The starting design is a 65-residue helical minibinder that rests its first and third helices against an arginine-rich surface of its target, a GNAT family protein from Pseudomonadota.

Target sequence: MTAFDSVVLSTPRLRLRPLRGDDASALLAICSDPRVMRYWSSPPWHAIDQAQALIARDREAMAAGQYLRLGLERDGRLIGYCTLFQLDAQNRRAELGYVLAAAAWSQGYMGEALRALLDYGFDALDLHRVEADTDPRNRASVRCLERLGFVREGLLRERWIVAGEVSDTALYGLLRRDWRASPL

Starting binder: DVFDLINEMFDNVYIRLRAAKPEDHKAIHQQIEEEFLKRLEGYSEEDVEVFKAAAAKSARDYLGQ

The two are predicted to dock like this:
């Protein structure tokens, strides 16, 4: 079972569903915000074509089972997305990624969404391990991963050069057995 | 930092409410609020106000549907 283009997850406040064409403006607004993109692997977006290209690429890739990207919908509005990518069937492993609109920060939305995504990854996809990385200066992301039970496993010095800025990457891992045992 | 506690409170609300019956949700939410207010001992009045606003939003979001 590898097709992801119809996966939908629900939480008390959020619907997690594939991005669609009419998300393009909201997605651009999120990914053009320099606060959101501060530690991103590319500069902030500046054109609707960038959002449209991602949404179009998702449709094909997700139908092929290459990765899972779900938009976070709150009250009919897109506020971010989360992703399981770098899927490795032999090792039952994936990597976690996410982004959230600045106006939605500090309201528990990302934790709520990522818990649903991780439940899906460990249960429906039978993952053994999920990985994540972030700039160690990105305190919000570090705290988010820690609350989910991720363990810091390493540091890759000077892994990124974005617009002339050199930055490190902190590596995190989460095992199936630790997710199952976590009360929170 | 108060924002760390706010995010932790939201995590607690989500996890404990999903494990409980709807009729218990209000009481559990109130218990979580009381637990976290005790942890705000020593925080500024401004931080306590920020937390209380977030707790009120949590109650509206999870209980007022």
């Amino acid at each position: 079972m590898t097709a992801f283009d119809s996966v939908v997850l629900s939480t008390p406040r959020l619907r997690l569903r594939p991005l669609r064409g009419d998300d393009a403006s909201a997605l651009l607004a999120i990914c053009s915000d320099p606060r959101v993109m501060r530690y991103w692997s590319s500069p902030p977006w500046h054109a609707i074509d960038q959002a449209q290209a991602l949404i179009a690429r998702d449709r094909e890739a997700m139908a092929a089972g290459q990765y899972l990207r779900l938009g976070l919908e709150r009250d009919g509005r897109l506020i971010g997305y989360c992703t399981l990518f770098q899927l490795d069937a032999q090792n039952r492993r994936a990597e976690l990624g996410y982004v959230l609109a600045a106006a939605a920060w500090s309201q528990g939305y990302m934790g709520e969404a990522l818990r649903a995504l991780l439940d899906y990854g460990f249960d429906a996809l039978d993952l053994h391990r999920v990985e994540a990385d972030t700039d160690p200066r990105n305190r919000a992301s570090v705290r988010c991963l820690e609350r989910l039970g991720f363990v810091r496993e390493g540091l890759l010095r000077e892994r990124w050069i974005v617009a002339g800025e050199v930055s490190d990457t902190a590596l995190y891992g989460l095992l199936r057995r630790d997710w199952r045992a976590s009360p929170l | 930092d108060v924002f760390d506690l706010i995010n932790e409170m939201f995590d607690n609300v989500y996890i404990r409410l999903r494990a409980a019956k709807p009729e218990d949700h209000k009481a559990i939410h109130q218990q979580i609020e009381e637990e976290f207010l005790k942890r705000l001992e020593g925080y500024s009045e401004e931080d306590v106000e920020v937390f209380k606003a977030a707790a009120a939003k949590s109650a509206r979001d999870y209980l007022g549907q």

All structures and binding outcomes here are computed by a model, not measured.

On binder helix 1, Asp4 forms salt bridges with target Arg139 and Arg143, and Asp11 with target Arg115 and Arg147, while the binder's Phe10, Tyr14 and Ile15 supply packing. From helix 3, Asp61 and Tyr62 meet the target loop carrying Arg13. Each new design mutates the incumbent, the best binder so far.

## Design 1

The mutations p.Phe10Tyr, p.Tyr14Leu, p.Ile15Arg and p.Tyr62Phe make binding far less likely by the model, so the starting design stays. The variant has no reliable pose, leaving only the old contacts as clues. Binder Tyr14 lies against target Pro12, Glu112 and Arg115, which leucine may cover poorly. An arginine replacing Ile15 could repel target Arg115, and Phe62 lacks a hydroxyl for hydrogen bonding.

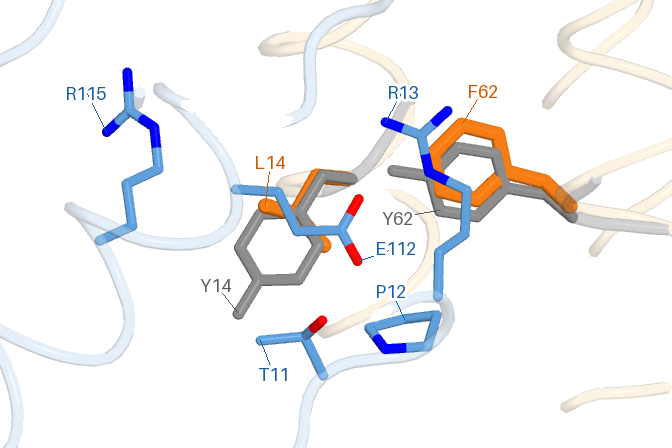
Mutations p.Tyr14Leu and p.Tyr62Phe are overlaid on the earlier pose, with old side chains gray, new ones orange, and target residues including Pro12, Arg13 and Glu112 blue. The close-ups each come from a single predicted structure, whose polar contacts are dashed; some don't hold up in repeat predictions, and the text doesn't count them.

## Design 2

With p.Phe10Tyr, p.Glu23Lys, p.Lys26Ala and p.Asp61Glu, the design is far more likely to bind, by the model, and becomes the incumbent. The contacts explain little of this. Binder Tyr10 packs against target Arg13, Gln107 and Gly108 just as phenylalanine does, and Glu61 keeps the salt bridges to target Arg13 and Arg74. Positions 23 and 26, on helix 2, make no lasting target contact before or after. No single mutation can take the credit.

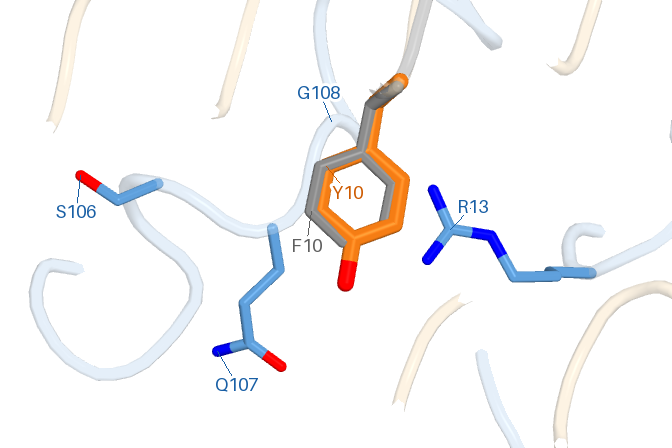
Mutation p.Phe10Tyr appears beside target Arg13, Gln107 and Gly108.

## Design 3

Combining p.Phe3Tyr and p.Ile6His lowers the modelled likelihood of binding, and neither is kept. Old and new side chains at these helix 1 positions only graze target Ser106. Both replacements are more polar, but the contacts offer no clear reason for the decline.

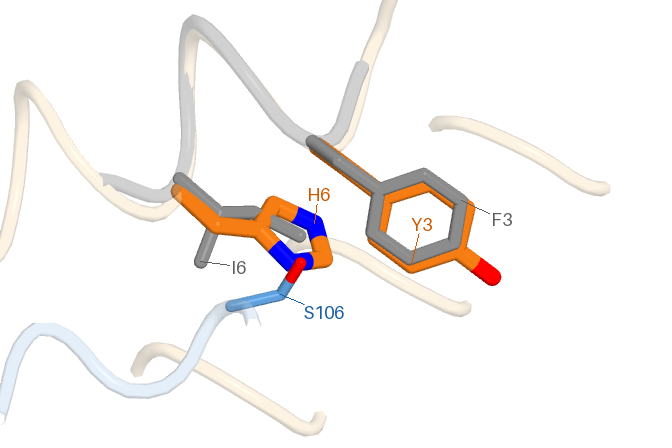
Mutations p.Phe3Tyr and p.Ile6His are shown with target Ser106.

## Design 4

This design carries p.Asn7Asp and p.Tyr10Trp, and the model finds it more likely to bind, making it the incumbent. Binder Trp10 retains the packing against target Arg13, Gln107 and Gly108 and adds a hydrogen bond to the backbone of target Ser106, presumably through its indole NH. Binder Asp7 loses asparagine's hydrogen bond to the target Gly108 backbone but stays against target Arg147, where a negative charge plausibly helps. Either mutation could be responsible.

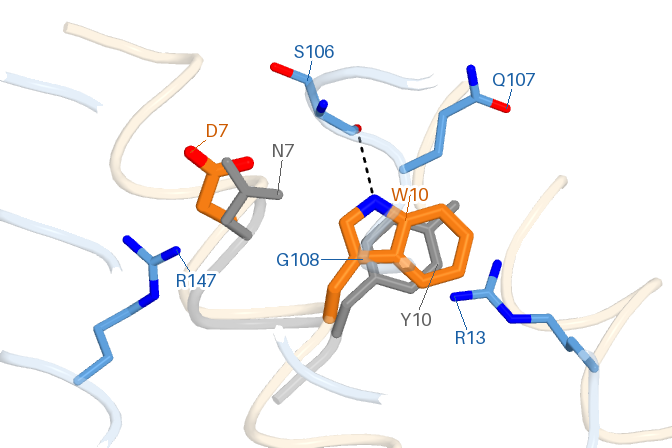
Mutations p.Tyr10Trp and p.Asn7Asp appear with target Arg13, Ser106, Gly108 and Arg147.

## Design 5

After p.Phe3Gln and p.Trp10Leu, binding is predicted to be far less likely, and the incumbent stands. Binder Leu10 still touches target Gln107 and Gly108 but loses the Arg13 packing and the Ser106 backbone bond. Binder Asp11 also loses its salt bridge to target Arg147. New hydrogen bonds, including binder Gln3 to target Ser106, apparently cannot compensate.

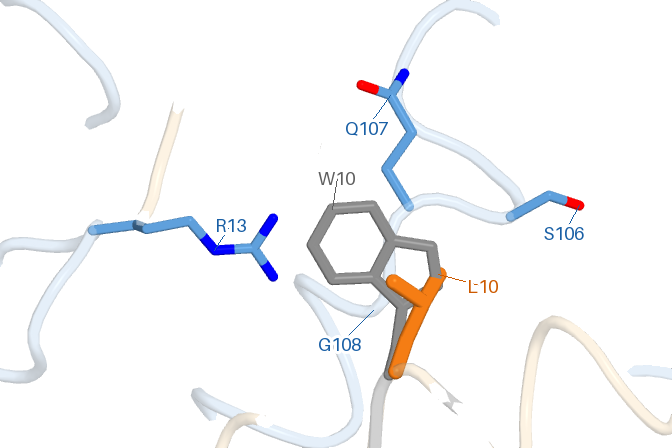
Mutation p.Trp10Leu is drawn with target Arg13 and Ser106 through Gly108.

## Design 6

The pair p.Phe3Tyr and p.Asp7Ile leaves the design far less likely to bind in the model, and it is discarded. Binder Ile7 still rests against target Arg147, while Tyr3 loses even the faint contact with target Ser106. Replacing a carboxylate with a hydrocarbon beside arginine may be costly, although p.Phe3Tyr, also present in Design 3, may contribute.

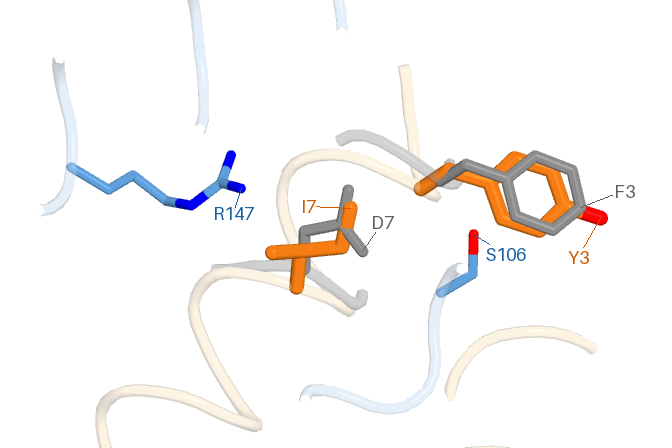
Mutations p.Asp7Ile and p.Phe3Tyr are shown with target Ser106 and Arg147.

## Design 7

Given p.Asp11Pro and p.Arg16Glu, the model rates binding far less likely, so the incumbent remains. No dependable pose emerges. Proline removes the charge that pairs binder Asp11 with target Arg115 and Arg147 and, lacking a backbone NH, may distort helix 1. Binder Arg16 touches target Leu184 in the incumbent, and the effect of reversing its charge cannot be separated out.

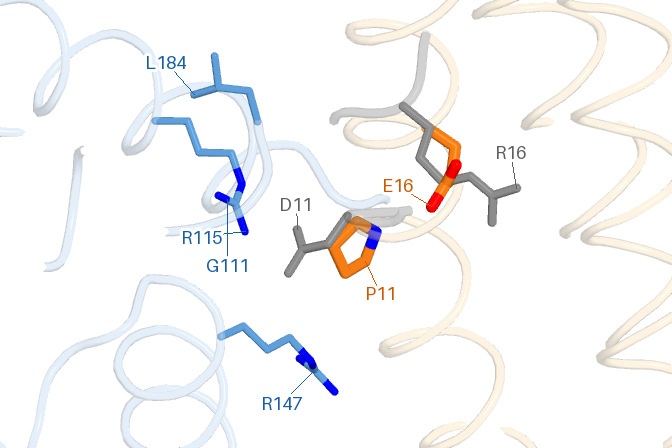
Mutations p.Asp11Pro and p.Arg16Glu appear with target Arg115, Arg147 and Leu184.

## Design 8

Here p.Ile6His, p.Glu8Tyr, p.Tyr14Asn and p.Lys57Thr give a design far less likely to bind, by the model, and none carries forward. The variant cannot be placed with confidence. Binder positions 6 and 8 only skim the target in the incumbent, so suspicion falls on losing the broad Tyr14 ring and the hydrogen bond from Lys57 to target Gln107.

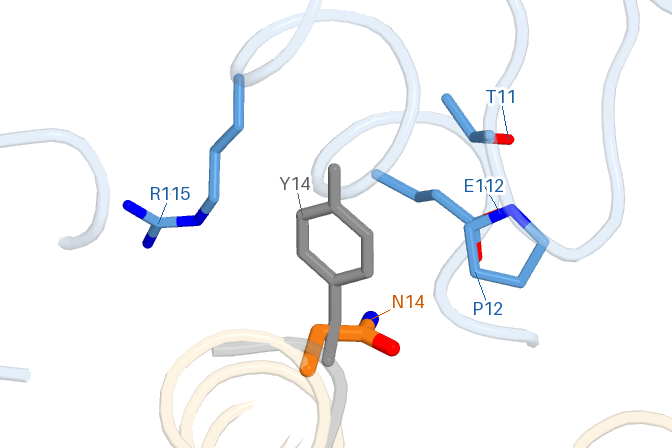
Mutation p.Tyr14Asn is overlaid on the earlier pose beside target Pro12, Glu112 and Arg115.

## Design 9

Together, p.Asp4Glu, p.Trp10Met, p.Lys57Asn and p.Tyr62Ile reduce the predicted likelihood of binding, and the incumbent holds. Each gives something up. Binder Glu4 pairs with target Arg143 but no longer Arg139, Met10 loses target Arg13 and Ser106, and Asn57 hardly reaches target Gln107. Binder Ile62 keeps only its packing against target Arg13. Contacts gained elsewhere seem insufficient to offset these losses.

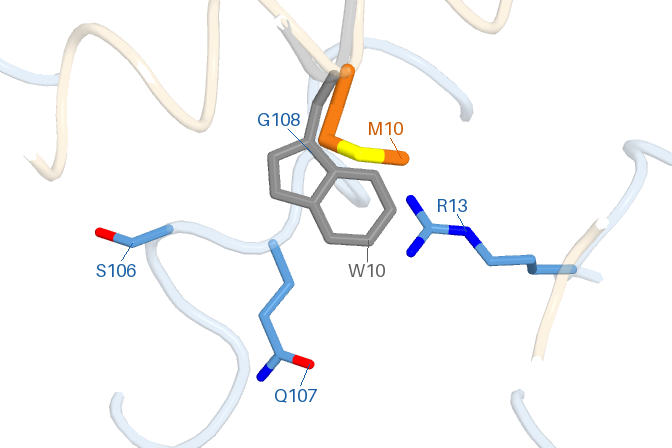
Mutation p.Trp10Met is shown beside target Arg13 and Ser106 through Gly108.

## Design 10

On its own, p.Tyr62Phe makes the design less likely to bind, by the model, and is dropped. The ring still lies against target Pro12 and Arg13, but the hydrogen bonds to target Arg13 and Glu112 disappear, as does the Glu112 packing. Because only a hydroxyl is removed, this is good evidence that tyrosine's polar tip contributes here.

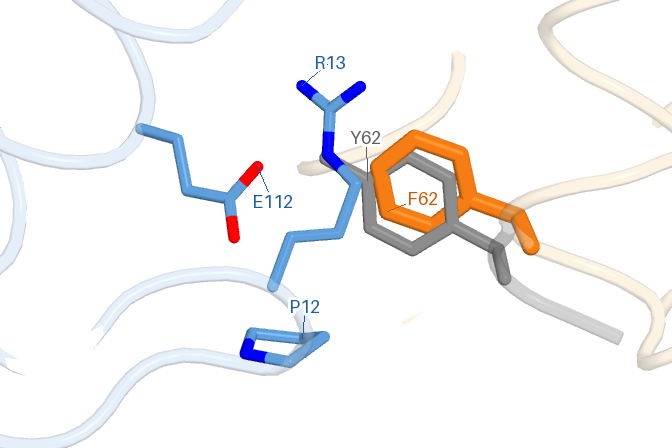
Mutation p.Tyr62Phe appears with target Pro12, Arg13 and Glu112.

## Design 11

The single mutation p.Trp10Gln makes predicted binding less likely, so tryptophan stays. Glutamine keeps contact with target Gln107 and Gly108 and hydrogen bonds to the backbone of Gln107 instead of Ser106. It no longer packs against target Arg13, suggesting that a backbone bond to this loop cannot substitute for a large ring spanning the site.

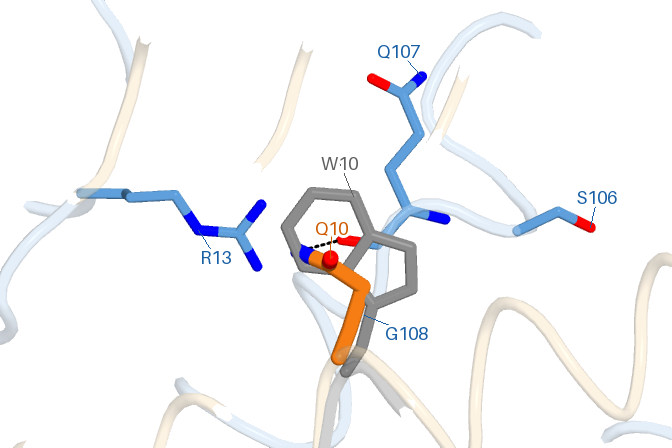
Mutation p.Trp10Gln is drawn with target Arg13, Ser106 and Gln107.

## Design 12

With p.Asp11Thr and p.Ile15Asp, the modelled likelihood of binding falls sharply, and the incumbent is retained. The pose is uncertain, but neutral threonine cannot reproduce the salt bridges to target Arg115 and Arg147. Aspartate at binder position 15 might seem a match for target Arg115, yet it probably sacrifices isoleucine's nonpolar packing against that residue and target Leu184.

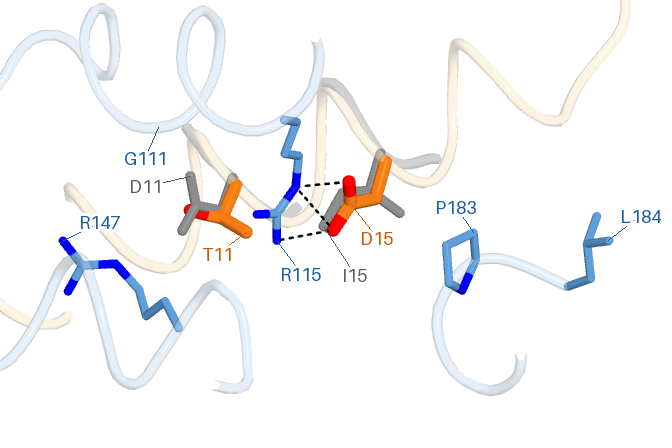
Mutations p.Ile15Asp and p.Asp11Thr are shown with target Arg115, Arg147 and Leu184.

## Design 13

A design bearing p.Trp10Ser and p.Tyr62Arg is far less likely to bind, according to the model, and is set aside. Binder Ser10 hydrogen bonds to target Arg13 and the Gln107 backbone but offers none of tryptophan's packing. Binder Arg62 gains a salt bridge to target Glu112, yet loses target Pro12 and brings positive charge close to target Arg13. Lost packing and repulsion may outweigh the new polar contacts.

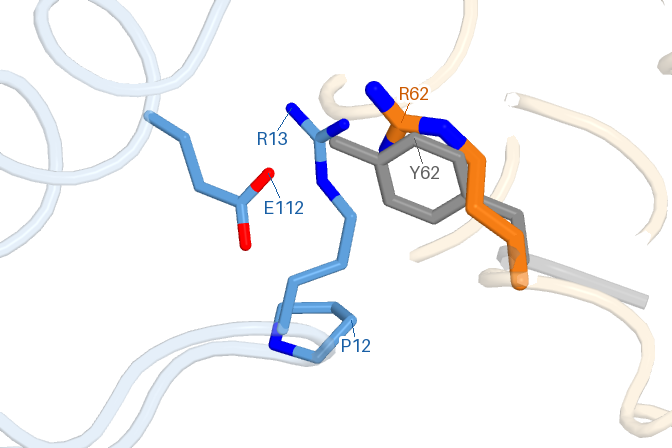
Mutation p.Tyr62Arg appears beside target Pro12, Arg13 and Glu112.

## Design 14

The mutations p.Asp4Gly, p.Asp7Gln, p.Trp10Gln and p.Lys57Phe make binding far less likely in the model, leaving the incumbent in place. Without a trustworthy pose, any explanation is tentative. Binder Gln10 is already unfavorable alone, and this design also strips away acids facing target Arg139, Arg143 and Arg147. Glycine may loosen helix 1 as well.

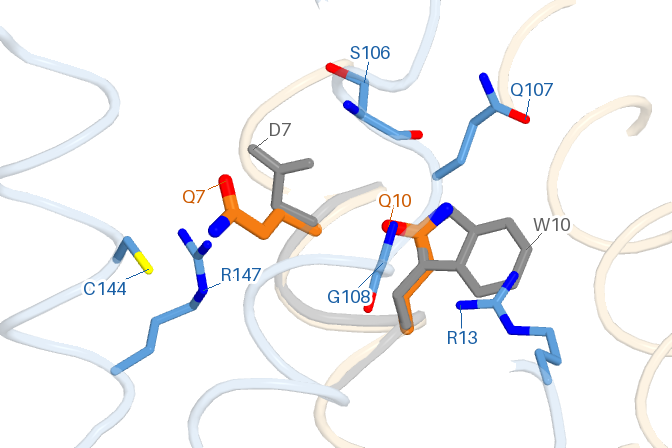
Mutations p.Trp10Gln and p.Asp7Gln are overlaid on the earlier pose near target Arg13, Gln107 and Arg147.

## Design 15

Introducing p.Trp10His and p.Lys57Ser greatly lowers the predicted likelihood of binding, and neither is adopted. Histidine is aromatic but smaller than tryptophan, touching target Gln107 and Gly108 while missing Arg13 and the Ser106 backbone. Binder Ser57 loses hold of target Gln107, and binder Tyr62 loses its hydrogen bond to target Arg13. Aromatic character alone may not suffice at position 10.

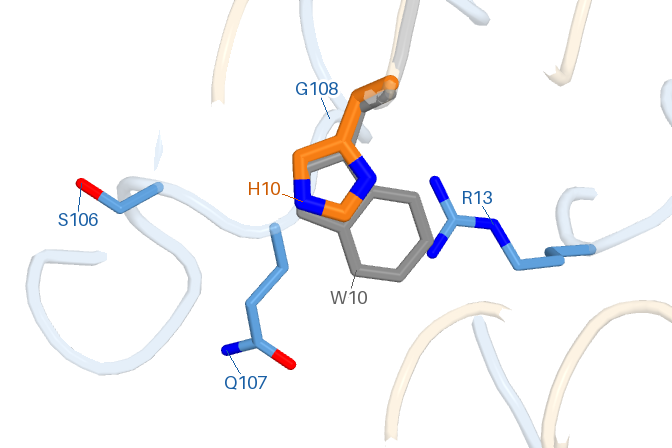
Mutation p.Trp10His is shown with target Arg13 and Ser106 through Gly108.

## Design 16

The reversion p.Glu61Asp yields a design more likely to bind, by the model, and it becomes the incumbent. Either acid packs against target Arg13 and forms salt bridges with target Arg13 and Arg74, so the contacts do not explain the difference. Shorter aspartate may give up less flexibility on binding. The result hints that Design 2 owes its gain to its other mutations.

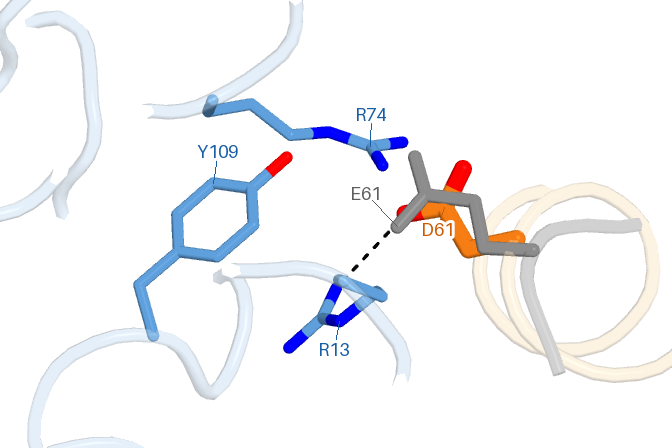
Mutation p.Glu61Asp appears with target Arg13, Arg74 and Tyr109.

## What the target wants

Design 16 is the best overall and, by the model, far more likely to bind than the start. It carries p.Asn7Asp, p.Phe10Trp, p.Glu23Lys and p.Lys26Ala, and its interface is predicted with confidence.

Final binder: DVFDLIDEMWDNVYIRLRAAKPKDHAAIHQQIEEEFLKRLEGYSEEDVEVFKAAAAKSARDYLGQ

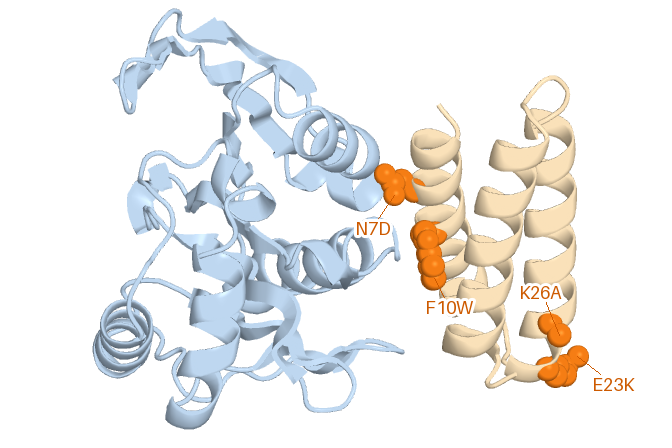
The final complex shows the target in pale blue and the binder in pale orange, with side chains that differ from the start as orange spheres.

The predictions favor acids facing the target's arginines: binder Asp1 and Asp4 toward target Arg139, Asp4 also toward Arg143, and Asp11 toward Arg115 and Arg147, with Asp7 alongside. At binder position 61, aspartate is preferred to glutamate. Binder Arg18 supplies the opposite charge for target Asp119.

They also favor large rings with polar groups. Binder Trp10 spans target Arg13 and the Ser106 loop, and binder Tyr62 hydrogen bonds to target Arg13 and Glu112; single mutations support both choices. The case for keeping binder Tyr14 and Ile15 for packing, and Lys57 to reach target Gln107, rests on combined mutations and is less certain. The predictions argue against small side chains at position 10 and removing the hydroxyl at 62 and, more tentatively, against neutralizing the interface acids, putting proline in helix 1, or adding positive charge beside the target's arginines.